# Fitting a minibinder to a firefly glutathione transferase

A cysteine sits in a loop of this firefly (Lampyrinae) glutathione transferase, just ahead of a helical proline and tyrosine. It marks part of the site addressed by a 74-residue minibinder. Every structure and every effect on binding described here is computed, not measured.

Target sequence: MSEKHLQKGSAFPAKSDDGKWRLYSMQYCPYAQRARIILALKNVPHEIVNVNTTNKPEWFLELNSLGKVPVLDTGSSIIPESLVICDYLDEIFPEPPLHSKDEQRRERDAALLKEFDEFLTIYHGGIRSQDEASYPACVQELTTRVAKFDEELRKRGTYFGGEKPQMIDFMLWPWAERAPIASQIFKENFPDATVFPSLYSWCAKMRVNPVLQDTKTDFRKQLKFYELYRCGGFIDYDMPI

Starting binder: MKYDKKMSDEELDELLEEMIEMAESGDEEDIEEVRKAFKDSDVRYSAYKVARTNFKKLRRLMKARAKVMGDDPF

The two are predicted to dock like this:
Amino acid sequence: MSEKHLQKGSAFPAKSDDGKWRLYSMQYCPYAQRARIILALKNVPHEIVNVNTTNKPEWFLELNSLGKVPVLDTGSSIIPESLVICDYLDEIFPEPPLHSKDEQRRERDAALLKEFDEFLTIYHGGIRSQDEASYPACVQELTTRVAKFDEELRKRGTYFGGEKPQMIDFMLWPWAERAPIASQIFKENFPDATVFPSLYSWCAKMRVNPVLQDTKTDFRKQLKFYELYRCGGFIDYDMPI
Amino acid sequence: MKYDKKMSDEELDELLEEMIEMAESGDEEDIEEVRKAFKDSDVRYSAYKVARTNFKKLRRLMKARAKVMGDDPF
Repeated sequence: MSEKHLQKGSAFPAKSDDGKWRLYSMQYCPYAQRARIILALKNVPHEIVNVNTTNKPEWFLELNSLGKVPVLDTGSSIIPESLVICDYLDEIFPEPPLHSKDEQRRERDAALLKEFDEFLTIYHGGIRSQDEASYPACVQELTTRVAKFDEELRKRGTYFGGEKPQMIDFMLWPWAERAPIASQIFKENFPDATVFPSLYSWCAKMRVNPVLQDTKTDFRKQLKFYELYRCGGFIDYDMPI
Repeated sequence: MKYDKKMSDEELDELLEEMIEMAESGDEEDIEEVRKAFKDSDVRYSAYKVARTNFKKLRRLMKARAKVMGDDPF
């Protein structure tokens, strides 16, 4: 996997002539990590093209005017939005199946992911904020929202998918992986292990999953990225630590 | 324009066309309504799912969203 992030002024990288799909990504993006996880889990032949989202190539904006990652290029389609990408991958590559056959469970999973999207709005707002006085209130709100997920795990068992991880587990994981960084930024114990034992047990089980090991991001690079991300402006994603 | 989770694909496609036209209209009330719609994750998911097989519509939808929303490095 190439770590080089293509910038403004770079040439469009020629596609492989072997029919591989392409994911436009950025190494530290948790939304792009969702797609990387599912591509790896489904053993889909693919290549990664990393893009510097703070200094976007002209060809990337022509392909995707939002300028956001991830974007999946199947050769015949350009698909944005991490959840849409991941569900598409589960439709096309049905093994292993990542959704319950029970409609009520699928509806509950979708509702939890909607609640998580609301959590992420508050979370990213807090991460980007320079107003440290607001951090305790932000962390309190995030803690209230996280409690719903801990309670859900108590009802479901080992994973949100039950005995095996399913789509919802993999869609939540990138932020669980990053939780130590968030705690460092907010200067708060978040999430509190003594309050959320089911989530910590879930994290322990997820962490040893080979696909999640293969798609994780180096912690030191991740921390440096978030230090720069909070400052805004240009980030050299290829900067050595 | 009113999103309903139970909409058919045809109804969603028509809603998406209305959203695109409103984003292009220059009317502040229309633009604010489209902005609110794009903040709803159900609307975003449904919109991109319906449009993903129609590249021309998808590109128009991406442009409309970019026009009414701010940027984020993710």

Each trial alters the baseline, meaning the best binder so far, and is judged against it.

## 1. A66S

Binder Ala66, in helix 4, rests against target Leu66. Does A66S make a better or a worse binder?

A worse one, by prediction. No reliable pose emerges, though a hydroxyl may be unwelcome beside a greasy leucine.

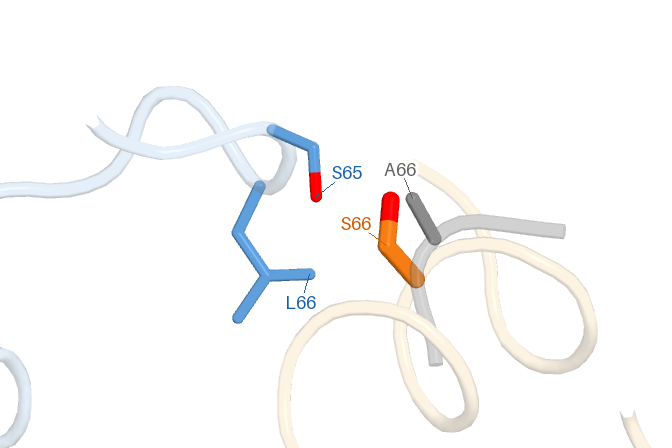
A66S beside target Ser65 and Leu66, with the old side chain gray, the new one orange and target residues blue. Only one of the repeated predictions is pictured each time, with dashes for its possible hydrogen bonds; the text goes by what most predictions agree on, which may be fewer bonds.

## 2. M62Y

Binder Met62, in helix 4, lies against target Asn64, Leu66 and Pro80. After M62Y, does the binder attach better?

No, it is predicted to attach less well. Its placement is uncertain, but a rigid ring may not fit where flexible methionine does.

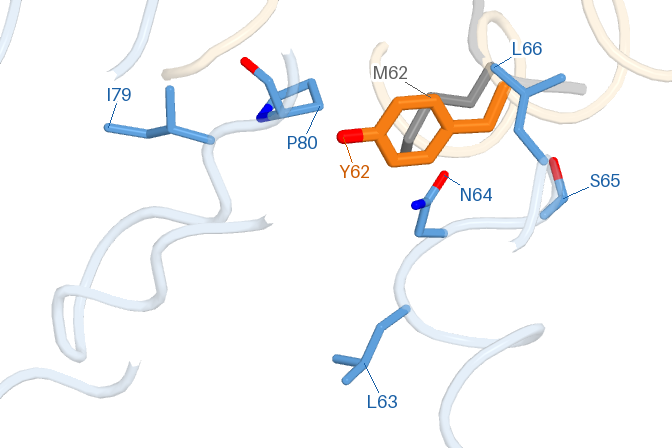
M62Y near target Asn64, Leu66 and Pro80.

## 3. S41N

In helix 3, binder Ser41 touches target Asp117. Does S41N reduce affinity?

Yes, predicted affinity falls. Without a dependable pose, we can only guess that the larger amide crowds this spot.

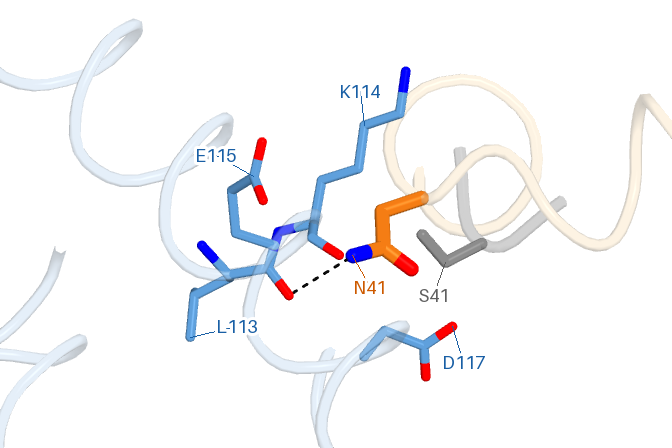
S41N near target Lys114 and Asp117.

## 4. R59Q

Binder Arg59, in helix 4, hydrogen-bonds to the backbone of target Glu62. Is R59Q harmful or helpful?

Helpful, according to the prediction, and it joins the baseline. Gln59 bonds to the backbone of target Leu63 instead, and the backbone of binder Asp72 gains a hydrogen bond to target Lys68. A backbone partner needs no charge, so a shorter, neutral side chain may suit it better.

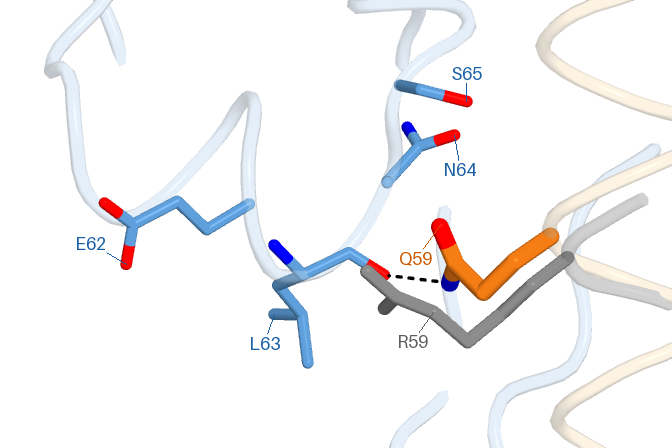
R59Q beside target Glu62 and Leu63.

## 5. R44N, R52Y and P73H

Binder Arg44 and Arg52, in helix 3, form salt bridges with target Asp117 and Glu91 respectively, while the binder's loop residue Pro73 meets target Arg128 and Tyr229. Is a variant with R44N, R52Y and P73H worth pursuing?

No, it is predicted to bind far worse, and it finds no convincing pose. Losing both salt bridges is a plausible cause, although the substitutions cannot be judged separately.

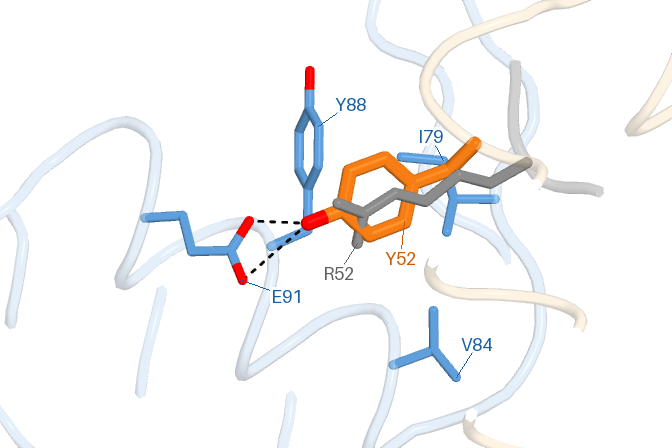
R52Y near target Ile79, Tyr88 and Glu91.

## 6. D42P

Binder Asp42, in helix 3, pairs its charge with target Lys114. Would D42P hurt the binder's grip?

Yes, it should weaken binding greatly, according to the computation. The new contacts are uncertain, but proline removes the charge and may also distort the helix.

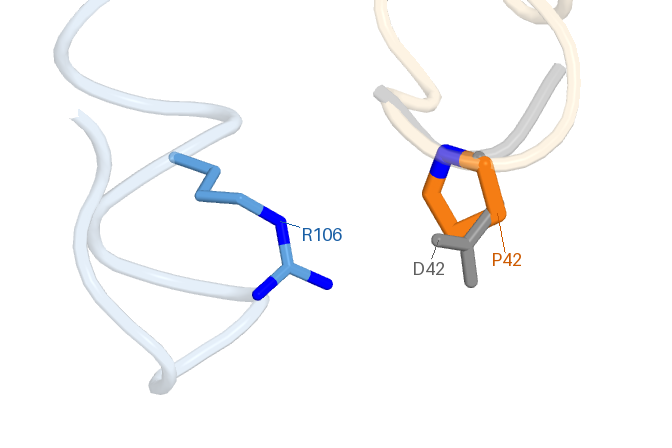
D42P with target Arg106, the old binder laid onto the new pose.

## 7. Y45K

From helix 3, binder Tyr45 covers target Leu83 and Val84 and hydrogen-bonds to Asp87. Does Y45K give a better or a worse binder?

A far worse one is predicted, with no trustworthy pose. Lysine could in principle pair with the aspartate, but it probably cannot replace the ring's broad nonpolar surface.

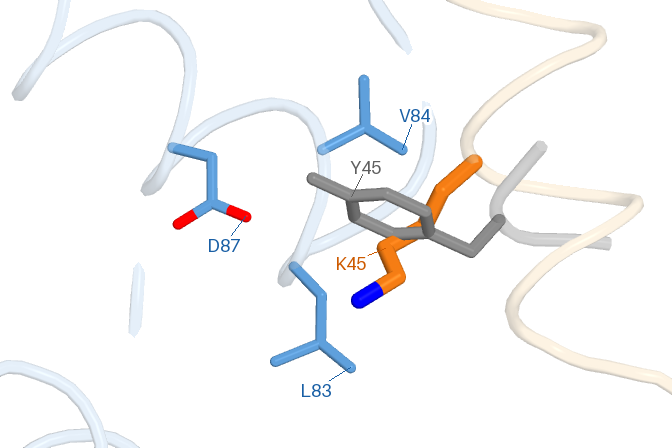
Y45K beside target Leu83, Val84 and Asp87.

## 8. L58R

Binder Leu58, in helix 4, sits against target Pro80. Does the binder hold on better after L58R?

No, its predicted hold is much weaker. The complex has no clear arrangement, perhaps because a long, charged side chain is costly to bury against proline.

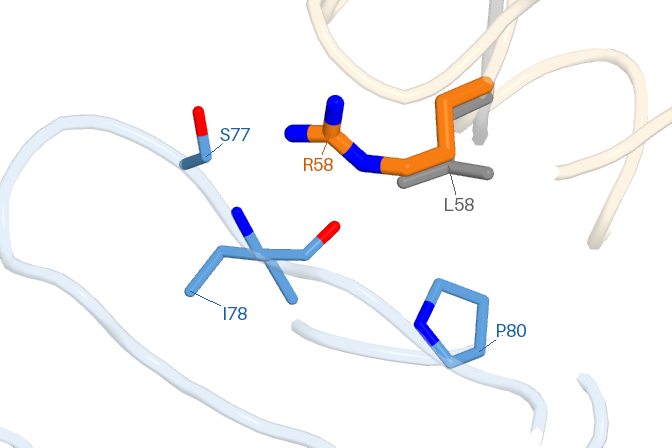
L58R near target Ile78 and Pro80.

## 9. P73Y

In the binder's tail, Pro73 touches target Arg128 and Tyr229. Does P73Y lower affinity?

No, predicted affinity stays about the same, so the baseline keeps proline. Tyr73 contacts target Thr54, Tyr229 and Ile235 and hydrogen-bonds to the backbone of Gly233. Meanwhile, binder Asp72 loses its bond to target Lys68, so gains and losses may cancel.

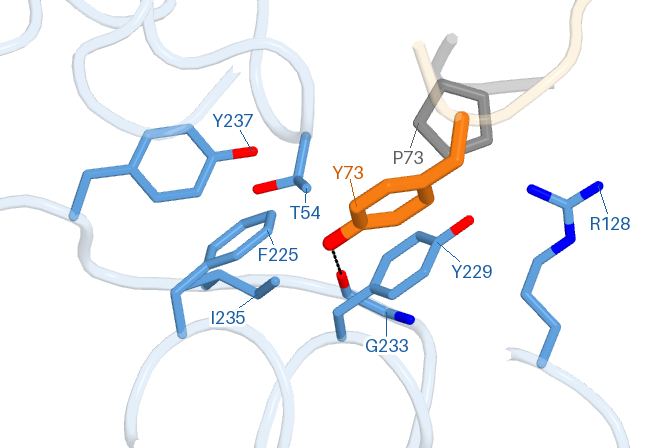
P73Y among target Thr54, Arg128, Tyr229, Gly233 and Ile235.

## 10. R65Q

Binder Arg65, in helix 4, leans on target Leu66 and forms a salt bridge with Glu81. Does R65Q help or harm?

It helps predicted binding greatly and is carried forward. Gln65 keeps the leucine contact but gives up the salt bridge. Elsewhere, binder Tyr45 settles against target Asp87, and binder Asp71 pairs with target Lys56. Binder Pro73 leaves target Arg128 and bonds through its backbone to target Thr53.

The local change alone does not explain the gain. A smaller side chain may let the rest of the binder seat better.

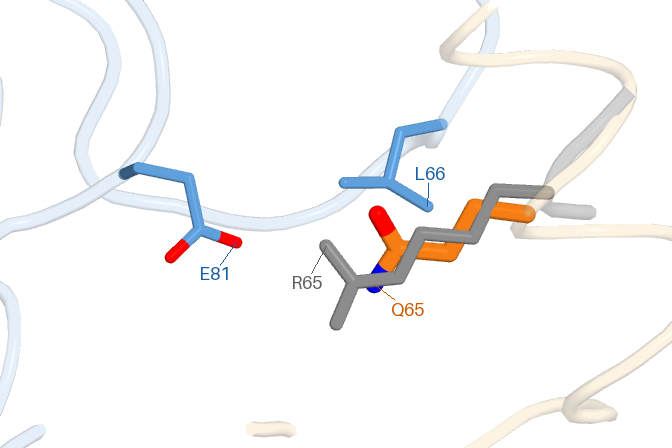
R65Q beside target Leu66 and Glu81.

## 11. Q59R, M62F and P73F

Binder Gln59 hydrogen-bonds to target Leu63 and Ser65, binder Met62 spans target Asn64 to Leu66 and Pro80, and binder Pro73 meets target Thr53, Thr54 and Tyr229. Are Q59R, M62F and P73F together worth pursuing?

No, computed binding is far worse. The binder adopts a different pose, with Phe62 around target Val84 and Tyr88, and Phe73 on target Trp21 and Ile92. Binder Arg59 pairs with target Glu91 but lies near the like charge of Arg106. The move suggests that the combination no longer fits the original site.

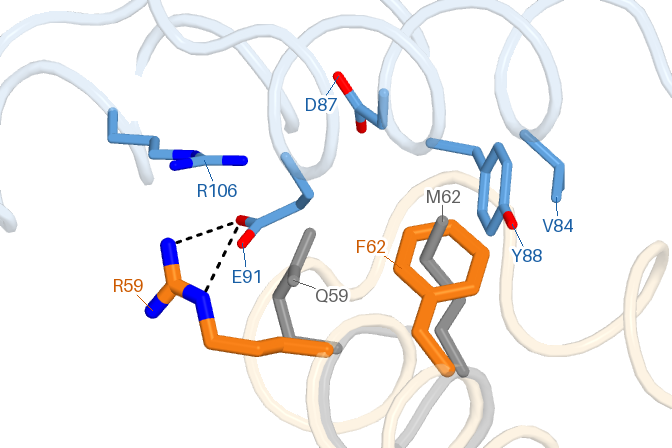
M62F and Q59R near target Tyr88, Glu91 and Arg106, the old binder laid onto the new pose.

## 12. L58W

Binder Leu58 now nestles against target Ile78 and Pro80. Would L58W loosen the grip?

Yes, binding is expected to weaken sharply. Trp58 reaches target Val71 and Ile78 through Pro80, and hydrogen-bonds to the backbone of Leu63. Binder Tyr48 and Arg52 gain contacts too, but Asp40, Ser41 and Arg44 lose theirs with target Lys114 or Asp117. The bulky ring may lever that end of helix 3 away.

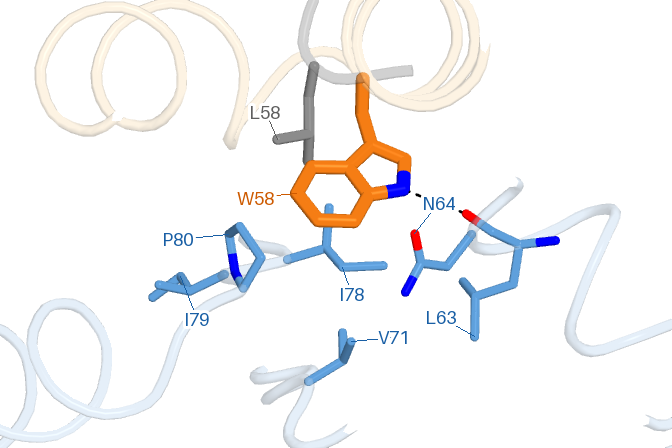
L58W among target Leu63, Val71, Ile78 and Pro80.

## 13. R44K, Y48R and F55N

In the binder's helix 3, Arg44 bridges target Glu81 and Asp117, and Tyr48 lies on target Pro80 and Glu81. In helix 4, Phe55 touches target Ile78. Do R44K, Y48R and F55N make the binder better or worse?

Far worse, the prediction says, and no pose is reliable. Removing two aromatic rings may cost too much packing, though the lysine could also contribute.

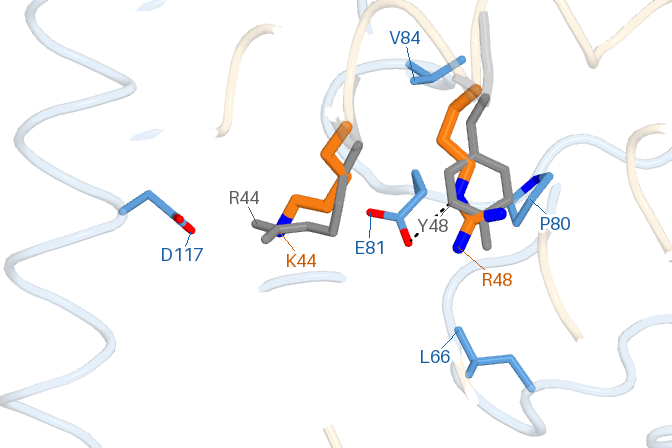
Y48R and R44K near target Pro80, Glu81 and Asp117.

## 14. F55Q, M62Q and P73I

Binder Phe55 rests on target Ile78, Met62 on the target's Asn64 loop and Pro80, and Pro73 by target Thr53, Thr54 and Tyr229. After F55Q, M62Q and P73I, does the binder attach better?

Yes, it is predicted to, and all three enter the baseline. Gln55 touches target Ser77 and Ile78 and hydrogen-bonds to the latter's backbone. Gln62 bonds to target Asn64, while Ile73 fits against target Thr53, Phe225 and Tyr229.

Some contacts go, including binder Gln59's bond to target Leu63 and binder Asp71's bridge to target Lys56. The new interactions apparently outweigh these losses, but no single substitution can take the credit.

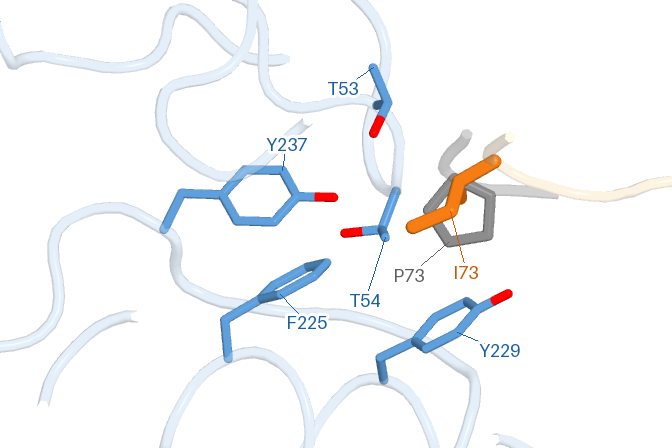
P73I among target Thr53, Phe225 and Tyr229.

## 15. Q55I, I73Y and F74A

Binder Gln55 and Ile73 hold the contacts just described. The binder's terminal Phe74 sits among target Cys29, Pro30, Tyr31, His124, Phe225 and Tyr229, its backbone bonded to Lys68. Do Q55I, I73Y and F74A reduce affinity?

Yes, predicted affinity drops steeply. Ile55 only grazes target Ser76 and Ile78, Tyr73 lies on target Lys68, and Ala74 makes no lasting contact. Emptying the phenylalanine's pocket is a likely cause, though F74A is not tested alone.

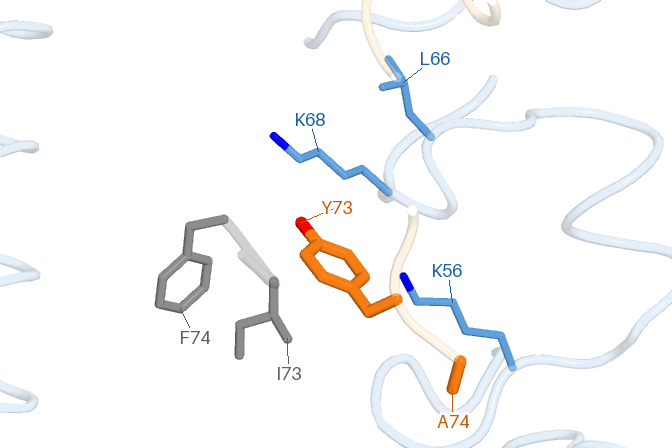
F74A and I73Y with target Lys56, Leu66 and Lys68, the old binder laid onto the new pose.

## What this target wants

The best design carries F55Q, R59Q, M62Q, R65Q and P73I, and its predicted binding is far better than that of the start.

Its sequence: MKYDKKMSDEELDELLEEMIEMAESGDEEDIEEVRKAFKDSDVRYSAYKVARTNQKKLQRLQKAQAKVMGDDIF

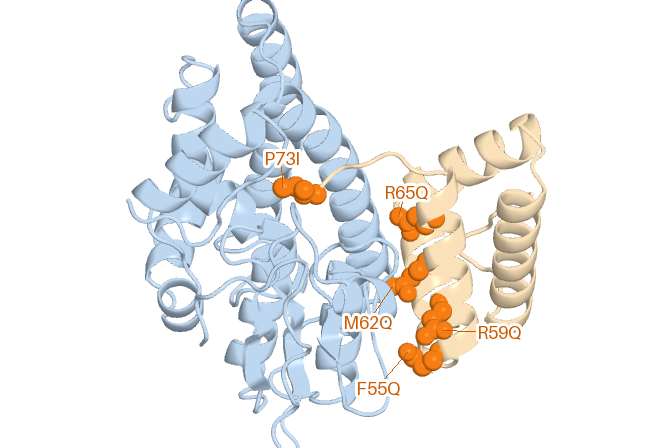
The final complex, with the target pale blue, the binder pale orange and side chains that differ from the start as orange spheres.

In and around the binder's helix 3, the predictions favor matched charges: acids at 40 and 42 for target Lys114, arginine at 44 for target Glu81 and Asp117, and arginine at 52 for target Glu91. They also favor a small residue at 41 and tyrosines at 45 and 48 for packing.

Along helix 4, they favor a moderately sized hydrophobic residue, Leu58, against target Pro80, with neutral glutamines at 55, 59, 62 and 65. In the tail, binder position 73 tolerates some variety, while Phe74 fills the pocket by target Cys29. Support for binder positions 44, 48, 52, 55 and 74, and for Gln62, rests on contacts and combined substitutions, and for position 40 on contacts alone.

The predictions argue against proline at binder position 42, lysine at 45, arginine or tryptophan at 58, an aromatic ring at 62 and serine at 66. They also suggest judging each contact by how the whole binder sits, since a salt bridge can be worth giving up and extra packing in one place can cost contacts in another.